# Side-chain requirements of a minibinder for a sigma-70 region 2 protein

A helical surface that mixes hydrophobic and charged side chains poses a double problem: a binder must cover the nonpolar patches without leaving the neighbouring charges buried and unpaired. Such a site was examined on an RNA polymerase sigma-70 region 2 domain-containing protein from Verrucomicrobiales, using variants of a 74-residue minibinder. The structures and binding effects, however plausible, were computed rather than measured.

Target sequence: MESESTKPEESQPYVAQLIAHQEDLRAFIHSLLPNSPSADYVLQNTNLVLWKKQKSFKQGTNFHAWAFKIARIQVQHQYDRAKRETRLVFSESLINHIANAATVNIPHERTLNILESCMNKLNDKQRHIVDARYTPGESLELHGKQTNTSPGSLRISLFRIRAILRRCVETTLAGTPS

Starting binder: MSAASRRARAARAARGPLSRRDEKRFNVLRELFFGTSADELDEILSAILGRPPRTYQELIRALLTAVRALVASR

Here is the predicted structure of the unmutated complex.
């Protein structure tokens, strides 16, 4: 991110700055939507919005930051359109917080240890179900057959296990802010 | 067990293989708080970071920060 606002490139006409940033915008959007047939569509819409909003851009300020803010919004609109399939929605403030925190070099082993501690509170049957569901190469369906447990019963067990683990992790994180 | 090169985005391959234990922990966190595939989560976190995560540490920091923020928003 470039936050310096008094650099010479900021005196260039808007259209020149838009053209100069096309390769970076394309790379950015394609990195956000890898293997998506919609990436080129989002780039096209981003350029359309940038063109329509050129009167809103204050000349002499950081074009890169402004253009990439618009690109992030268009990517978010694409995620919202797809959310009926994924259920994943992040607000703009949450997205910025995650991006800033992820670049800070601090250890996160404590949070992983919290997950392990929560999993150790499960009884043996629950722990075997977690192992079968989440360990690479294991199969929950095979575990069900070997333990004579119906798919419906496994689904109910997993729902309860997820609720236990989610609450345990949430409670522990709230009690040990970092 | 994974080979050094699997079908995954270049960033996943560049991060190298996870142990079975670490991959389990990642899978649990991913499902508890996101409910998405590993490929889809990589896309989402890459969008948030503005580039693919380069290391497992960076991926986990992003995931755990998102989890803490979701917990705090309740």
């Amino acid at each position: 991110m470039e936050s310096e606002s008094t650099k010479p490139e900021e005196s260039q006409p808007y259209v020149a700055q838009l053209i100069a940033h096309q390769e970076d915008l394309r790379a950015f959007i394609h990195s956000l939507l890898p293997n998506s047939p919609s990436a080129d569509y989002v780039l096209q819409n981003t350029n359309l919005v940038l063109w329509k909003k050129q009167k809103s851009f204050k000349q002499g300020t950081n074009f890169h930051a402004w253009a990439f803010k618009i690109a992030r919004i268009q990517v978010q609109h694409q995620y919202d359109r797809a959310k009926r399939e994924t259920r994943l929605v992040f607000s703009e403030s949450l997205i910025n917080h995650i991006a800033n925190a992820a670049t800070v070099n601090i250890p996160h082993e404590r949070t992983l240890n919290i997950l392990e501690s929560c999993m150790n509170k499960l009884n043996d049957k629950q722990r075997h179900i977690v192992d079968a569901r989440y360990t690479p190469g294991e199969s929950l369906e095979l575990h069900g057959k070997q333990t004579n447990t119906s798919p419906g019963s496994l689904r109910i067990s997993l729902f309860r296990i997820r609720a236990i683990l989610r609450r345990c992790v949430e409670t522990t994180l709230a009690g040990t802010p970092s | 067990m994974s080979a050094a090169s699997r079908r995954a985005r270049a960033a996943r391959a560049a991060r190298g293989p996870l142990s079975r234990r670490d991959e389990k922990r990642f899978n649990v966190l991913r499902e508890l708080f996101f409910g998405t595939s590993a490929d889809e989560l990589d896309e989402i976190l890459s969008a948030i970071l503005g580039r693919p995560p380069r290391t497992y540490q960076e991926l986990i920091r992003a995931l755990l920060t998102a989890v803490r923020a979701l917990v705090a928003s309740r």

Each trial introduced mutations into the best binder so far, termed the reference, and was judged against it.

## Glu43 to Trp

Binder Glu43, in helix 3, had no stable target contact. The Trp variant was predicted to be about as good a binder as the reference, which was retained. In a shifted pose, the indole lay against target Leu33, Gln78, Tyr79 and Ala82, but this added contact brought no evident advantage.

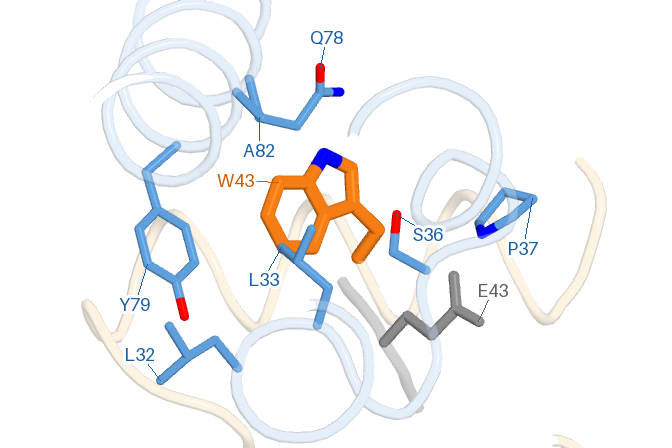
Glu43 to Trp near target Gln78, Tyr79 and Ala82, with the old side chain gray, the new one orange and target residues blue. Each close-up shows one of several predicted models, with close polar atoms joined by dashes; only those that persist from model to model count as bonds in the text.

## Ile48 to Leu and Glu58 to Gly

Ile48 in binder helix 3 rested on target Ile95, Ile98 and Ala99, while Glu58 in helix 4 grazed target Ala102. Introducing Leu and Gly gave looser predicted binding. The pose moved, Leu48 kept only Ile98, and Gly58 made no lasting contact. Poorer hydrophobic fit or the low helix propensity of glycine could have been responsible.

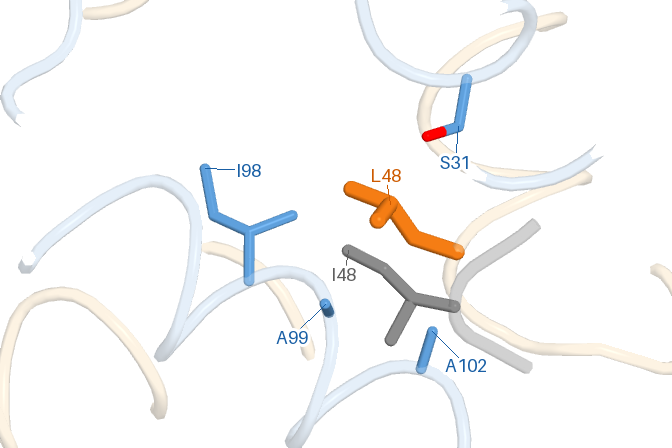
Ile48 to Leu near target Ile98 and Ala99, with the old binder superimposed on the new pose.

## Ile44 to Arg

Binder Ile44, in helix 3, contacted target Phe90. The sequence containing Arg bound with essentially unchanged tightness in the model and was not retained. Arg44 still met Phe90, suggesting that its aliphatic stem could substitute for isoleucine in this pose.

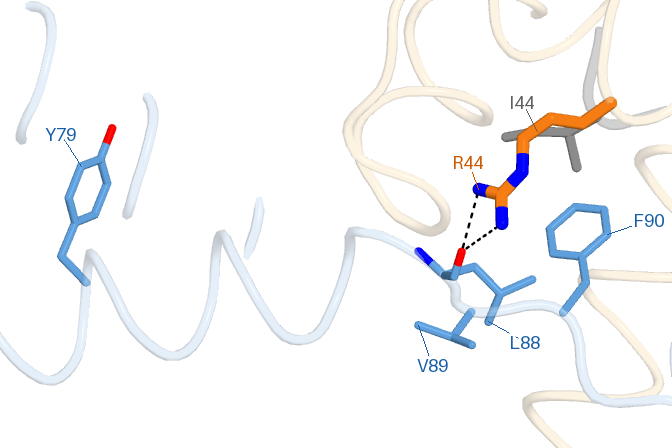
Ile44 to Arg near target Tyr79 and Phe90.

## Val28 to Ala and Glu40 to Leu

Val28 in binder helix 2 touched target Leu115 and Tyr134, whereas Glu40 in helix 3 had no regular partner. With Ala and Leu in their places, the binder was predicted to hold the target more loosely. Ala28 lost Leu115, Leu40 only brushed target Ala82 and Lys83, and the pose changed. Alanine may have underfilled the site, although its effect was not isolated.

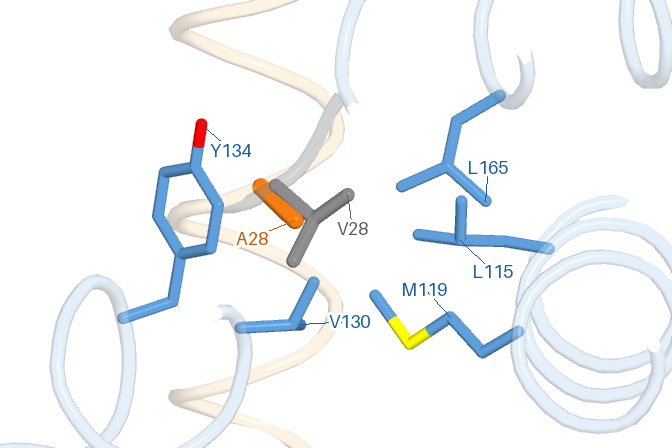
Val28 to Ala near target Leu115 and Tyr134.

## Lys24 to Gln

Binder Lys24, in helix 2, formed a salt bridge with target Asp131 and lay against Met119, Tyr134 and Thr135. The Gln variant roughly matched the reference in predicted binding and was set aside. In an adjusted pose, Gln24 hydrogen-bonded to Asp131 and Thr135, which probably compensated for the lost charge pair.

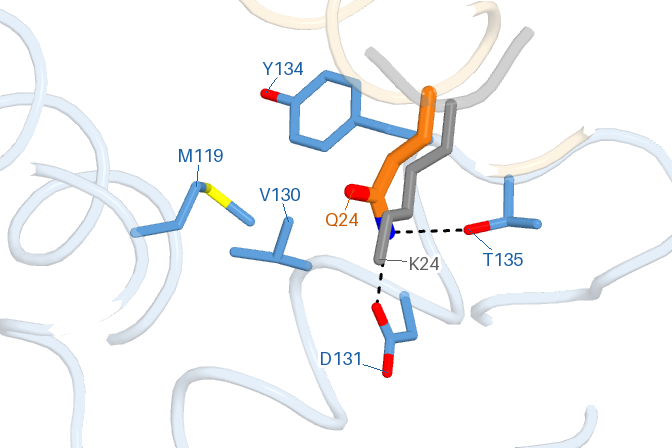
Lys24 to Gln near target Asp131, Tyr134 and Thr135.

## Phe33 to Val and Glu43 to Ala

Phe33 in binder helix 2 covered target Arg166, Val169 and Glu170, while binder Glu43 lacked a stable contact. When Val and Ala were introduced, predicted binding became far looser. No reliable pose was obtained, so new contacts could not be assigned. Loss of the aromatic ring seemed the likelier cause, since position 43 had tolerated Trp.

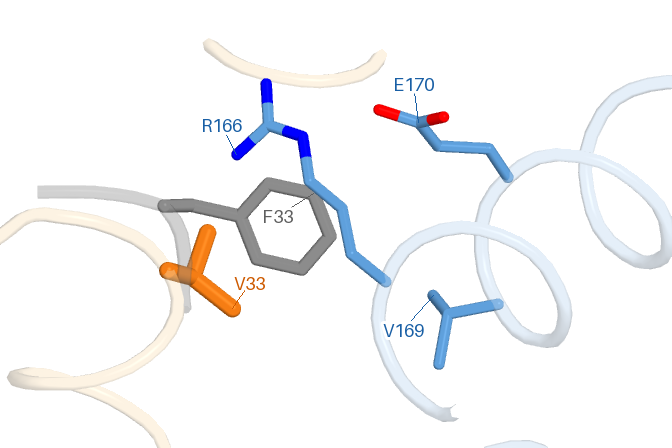
Phe33 to Val near target Arg166, Val169 and Glu170, with the variant superimposed on the earlier pose.

## Leu29 to Tyr

Binder Leu29, in helix 2, touched target Leu115. The sequence containing Tyr was predicted to bind more tightly and became the reference. As the pose shifted, Tyr29 kept that contact, hydrogen-bonded to the Leu115 backbone and reached target Val169. Its greater reach, perhaps aided by the hydroxyl, offered a plausible explanation.

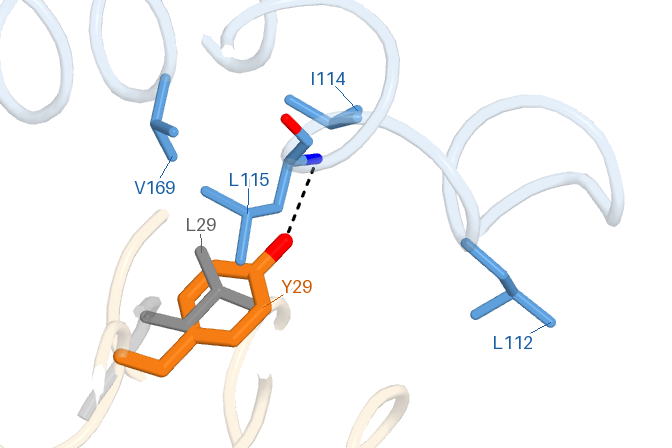
Leu29 to Tyr near target Leu115 and Val169.

## Asn27 to Val and Ala47 to Val

Asn27 in binder helix 2 lay against target Tyr134 and hydrogen-bonded to its backbone; Ala47 in helix 3 touched target Ile95. With Val at both positions, the binder was expected to bind far more loosely. Its placement was uncertain. Valine has no side-chain hydrogen-bonding group, and its β-branch suits helices poorly, so either mutation might have contributed.

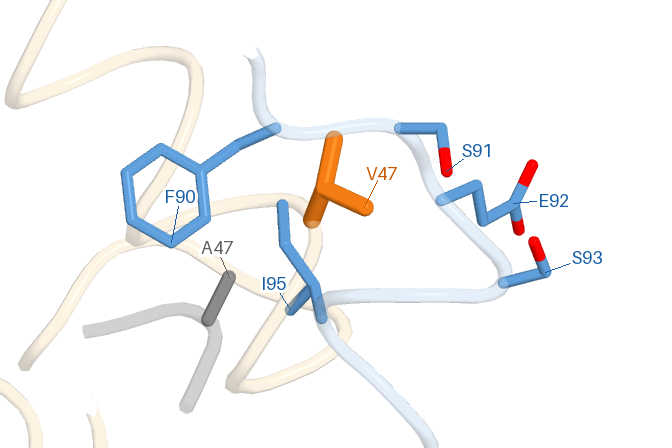
Ala47 to Val near target Phe90 and Ile95, with the variant superimposed on the earlier pose.

## Val28 to Leu and Tyr29 to Phe

Binder Val28 contacted target Leu115 and Tyr134, and binder Tyr29 contacted Val169 and Leu115, bonding to the latter's backbone. The Leu and Phe variant was predicted to be a far worse binder than the reference. Both residues preserved the packing, and Leu28 added target Leu165, but the hydrogen bond disappeared. That loss, or crowding by the larger leucine, may have outweighed the added contact.

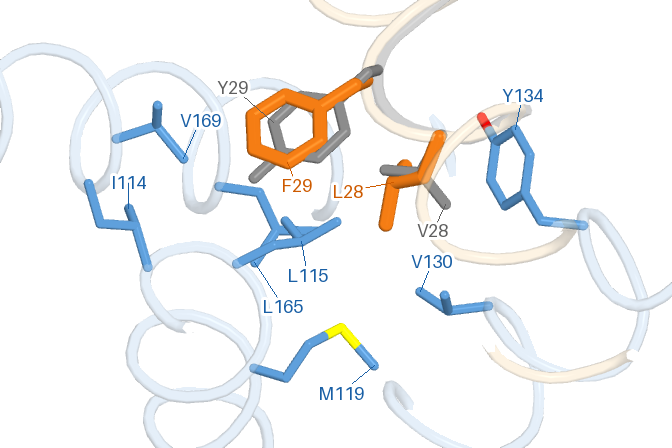
Val28 to Leu and Tyr29 to Phe near target Leu115, Tyr134, Leu165 and Val169.

## Ile44 to Arg in the Tyr29 background

Binder Ile44 still rested on target Phe90. Introducing Arg into this reference gave far looser computed binding. The binder moved, and Arg44 scarcely reached Phe90. Because the same mutation had been neutral alongside Leu29, its effect apparently depended on how position 29 seated the binder.

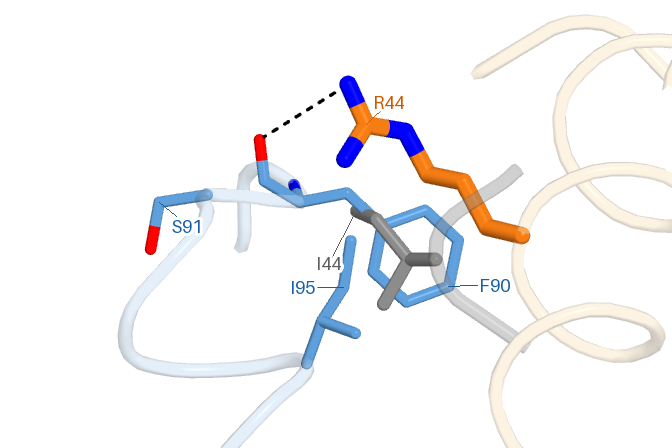
Ile44 to Arg near target Phe90, Ser91 and Ile95.

## Glu23 to Thr and Leu64 to Ile

Glu23 in binder helix 2 touched target Pro136, and Leu64 in helix 4 touched target Leu112. The sequence containing Thr and Ile bound much more loosely in the prediction, and no dependable arrangement of the complex emerged. Both mutations placed β-branched residues in helices, possibly disturbing the fold or its fit.

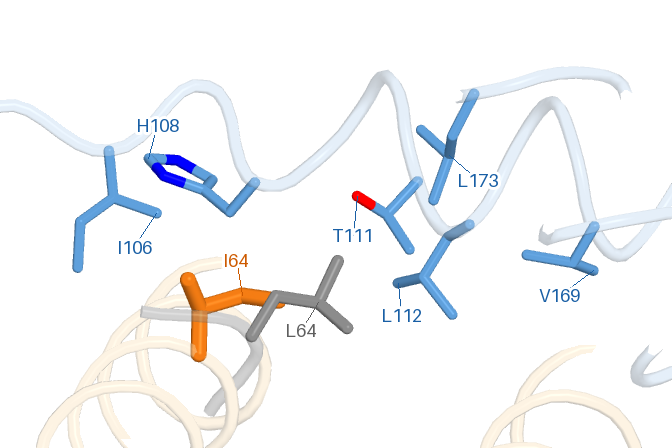
Leu64 to Ile near target His108, Thr111 and Leu112.

## Thr36 to Ile and Ala62 to Leu

Thr36, in a binder loop, grazed target Lys83, while Ala62 in helix 4 had no consistent target contact. With Ile and Leu at these sites, the binder was predicted to bind more tightly and became the reference. Ile36 only skimmed target Thr86, and Leu62 found no steady partner, so their contacts did not explain the gain. An indirect effect was possible, as binder Tyr29 acquired a hydrogen bond to the backbone of target Thr111.

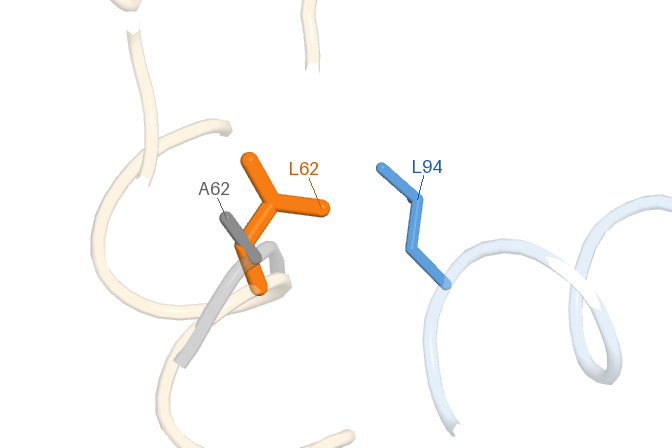
Ala62 to Leu with target Leu94, the old binder being superimposed on the new pose.

## Glu31 to Ile

Binder Glu31, in helix 2, formed salt bridges with target Arg133 and Arg162 and both touched and hydrogen-bonded to Tyr134. The Ile variant was a far worse binder in the model. Only nonpolar contact with Tyr134 survived. This single mutation suggested that the paired arginines needed a carboxylate, for which hydrophobic surface was no substitute.

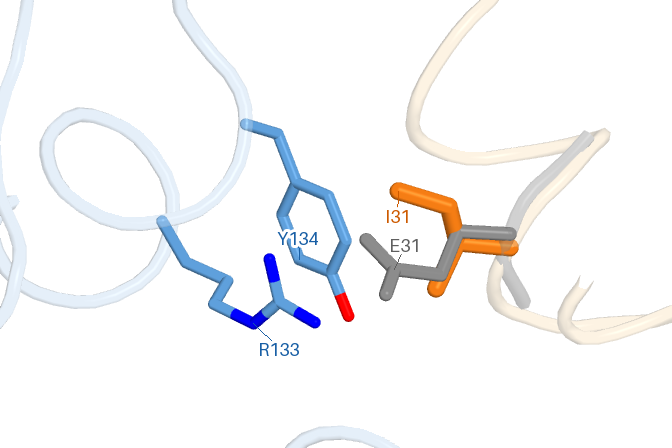
Glu31 to Ile near target Arg133 and Tyr134, with the old binder superimposed on the new pose.

## Asn27 to Trp and Phe34 to Gln

In binder helix 2, Asn27 bonded to the backbone of target Tyr134, and Phe34 lay against target Thr86 and Phe90. Introducing Trp and Gln greatly weakened predicted binding and left no trustworthy pose. Removal of the Asn amide, the bulk of Trp or loss of the ring beside Phe90 could each have mattered.

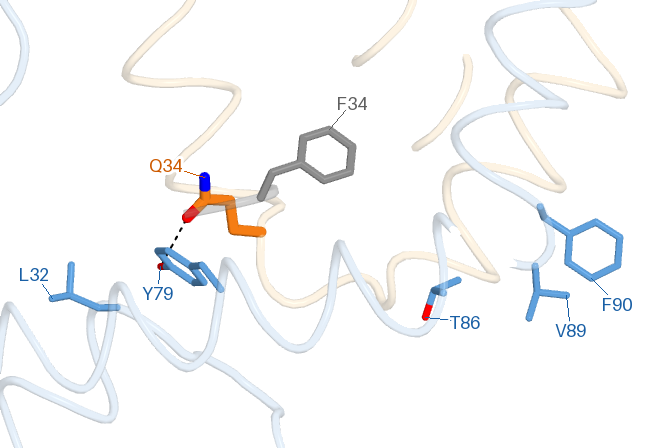
Phe34 to Gln near target Thr86 and Phe90.

## Tyr29 to Met and Ile44 to Arg

Binder Tyr29 now contacted target Thr111, Leu112 and Leu115 and bonded to the Thr111 backbone, while binder Ile44 met target Arg87 and Phe90. The sequence containing Met and Arg was predicted to bind more tightly and became the reference. Met29 retained Leu115, and Arg44 hydrogen-bonded to target Thr86. In the shifted pose, binder Asp39, Glu43 and Ala47 reached target Asn35, Ser38 and Ala82, respectively. Flexible methionine may have allowed helix 3 to settle where arginine was useful, but neither mutation could be credited alone.

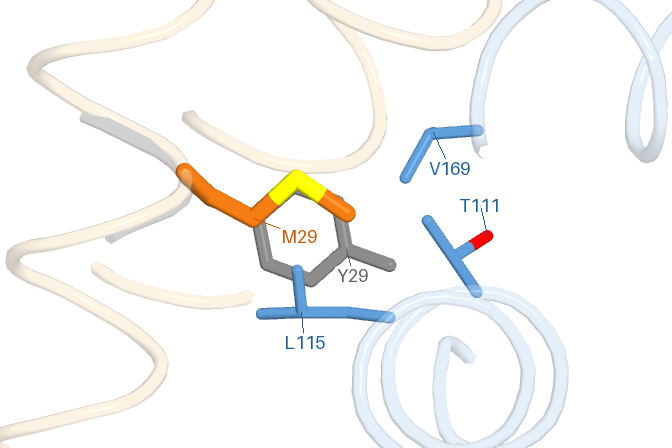
Tyr29 to Met near target Thr111, Leu115 and Val169, with the old binder superimposed on the new pose.

## Met29 to Leu and Leu49 to Val

Binder Met29 rested on target Leu115, and Leu49 in helix 3 lightly touched target Ala102. With Leu and Val substituted, the binder was expected to bind more loosely. Leu29 kept Leu115 and Val49 settled against Ala102, but the pose changed and helix 3 lost its hydrogen bonds to target Ser38 and Thr86. These indirect losses may have accounted for the decline.

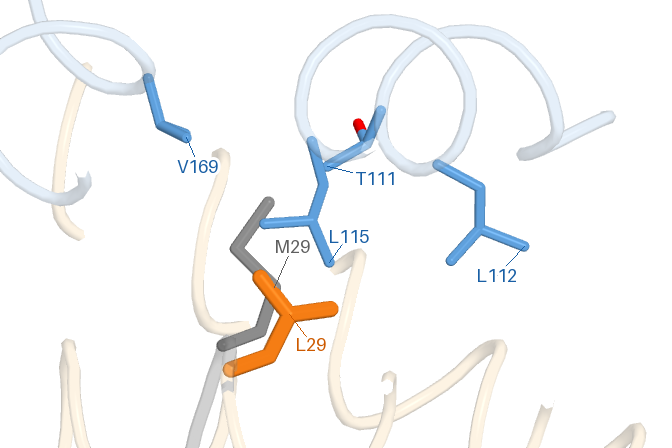
Met29 to Leu near target Leu112, Leu115 and Val169.

## The final design and the preferences of the site

The best design carried Leu29 to Met, Thr36 to Ile, Ile44 to Arg and Ala62 to Leu. It was predicted to bind far better than the starting binder, with a confidently modelled interface.

Final binder: MSAASRRARAARAARGPLSRRDEKRFNVMRELFFGISADELDERLSAILGRPPRTYQELIRLLLTAVRALVASR

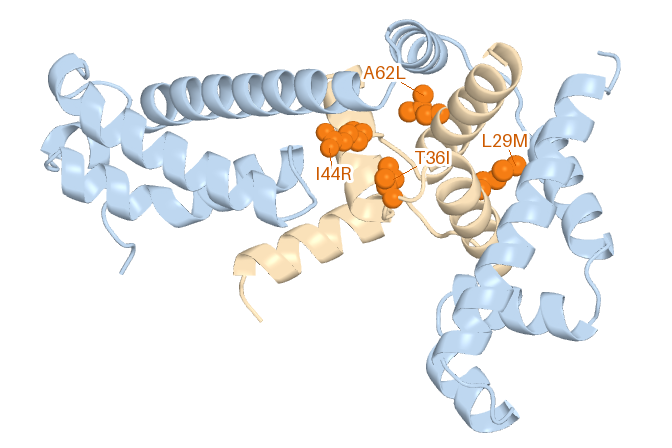
The final complex, with the target pale blue, the binder pale orange and side chains that differ from the start as orange spheres.

The predictions favored a mixed polar and hydrophobic face on binder helix 2. The clearest requirement was Glu31 opposite target Arg133 and Arg162, whereas position 24 accepted either Lys or Gln beside target Asp131. Paired mutations gave less direct support for keeping Asn27 at the backbone of target Tyr134, a valine-sized residue at 28, and aromatic rings at 33 and 34. At position 29, against target Leu115, Tyr was preferred to Leu, and Met was favored in combination with Arg44.

On binder helices 3 and 4, the favored designs kept Ile48 against the hydrophobic patch around target Ile98 and Leu64 near target Thr111 and Leu112. Leu62 and the loop residue Ile36 were beneficial as a pair. The predictions argued against a hydrophobic replacement for Glu31, against Arg44 alongside Tyr29 and, more tentatively, against new β-branched residues in the binder's helices.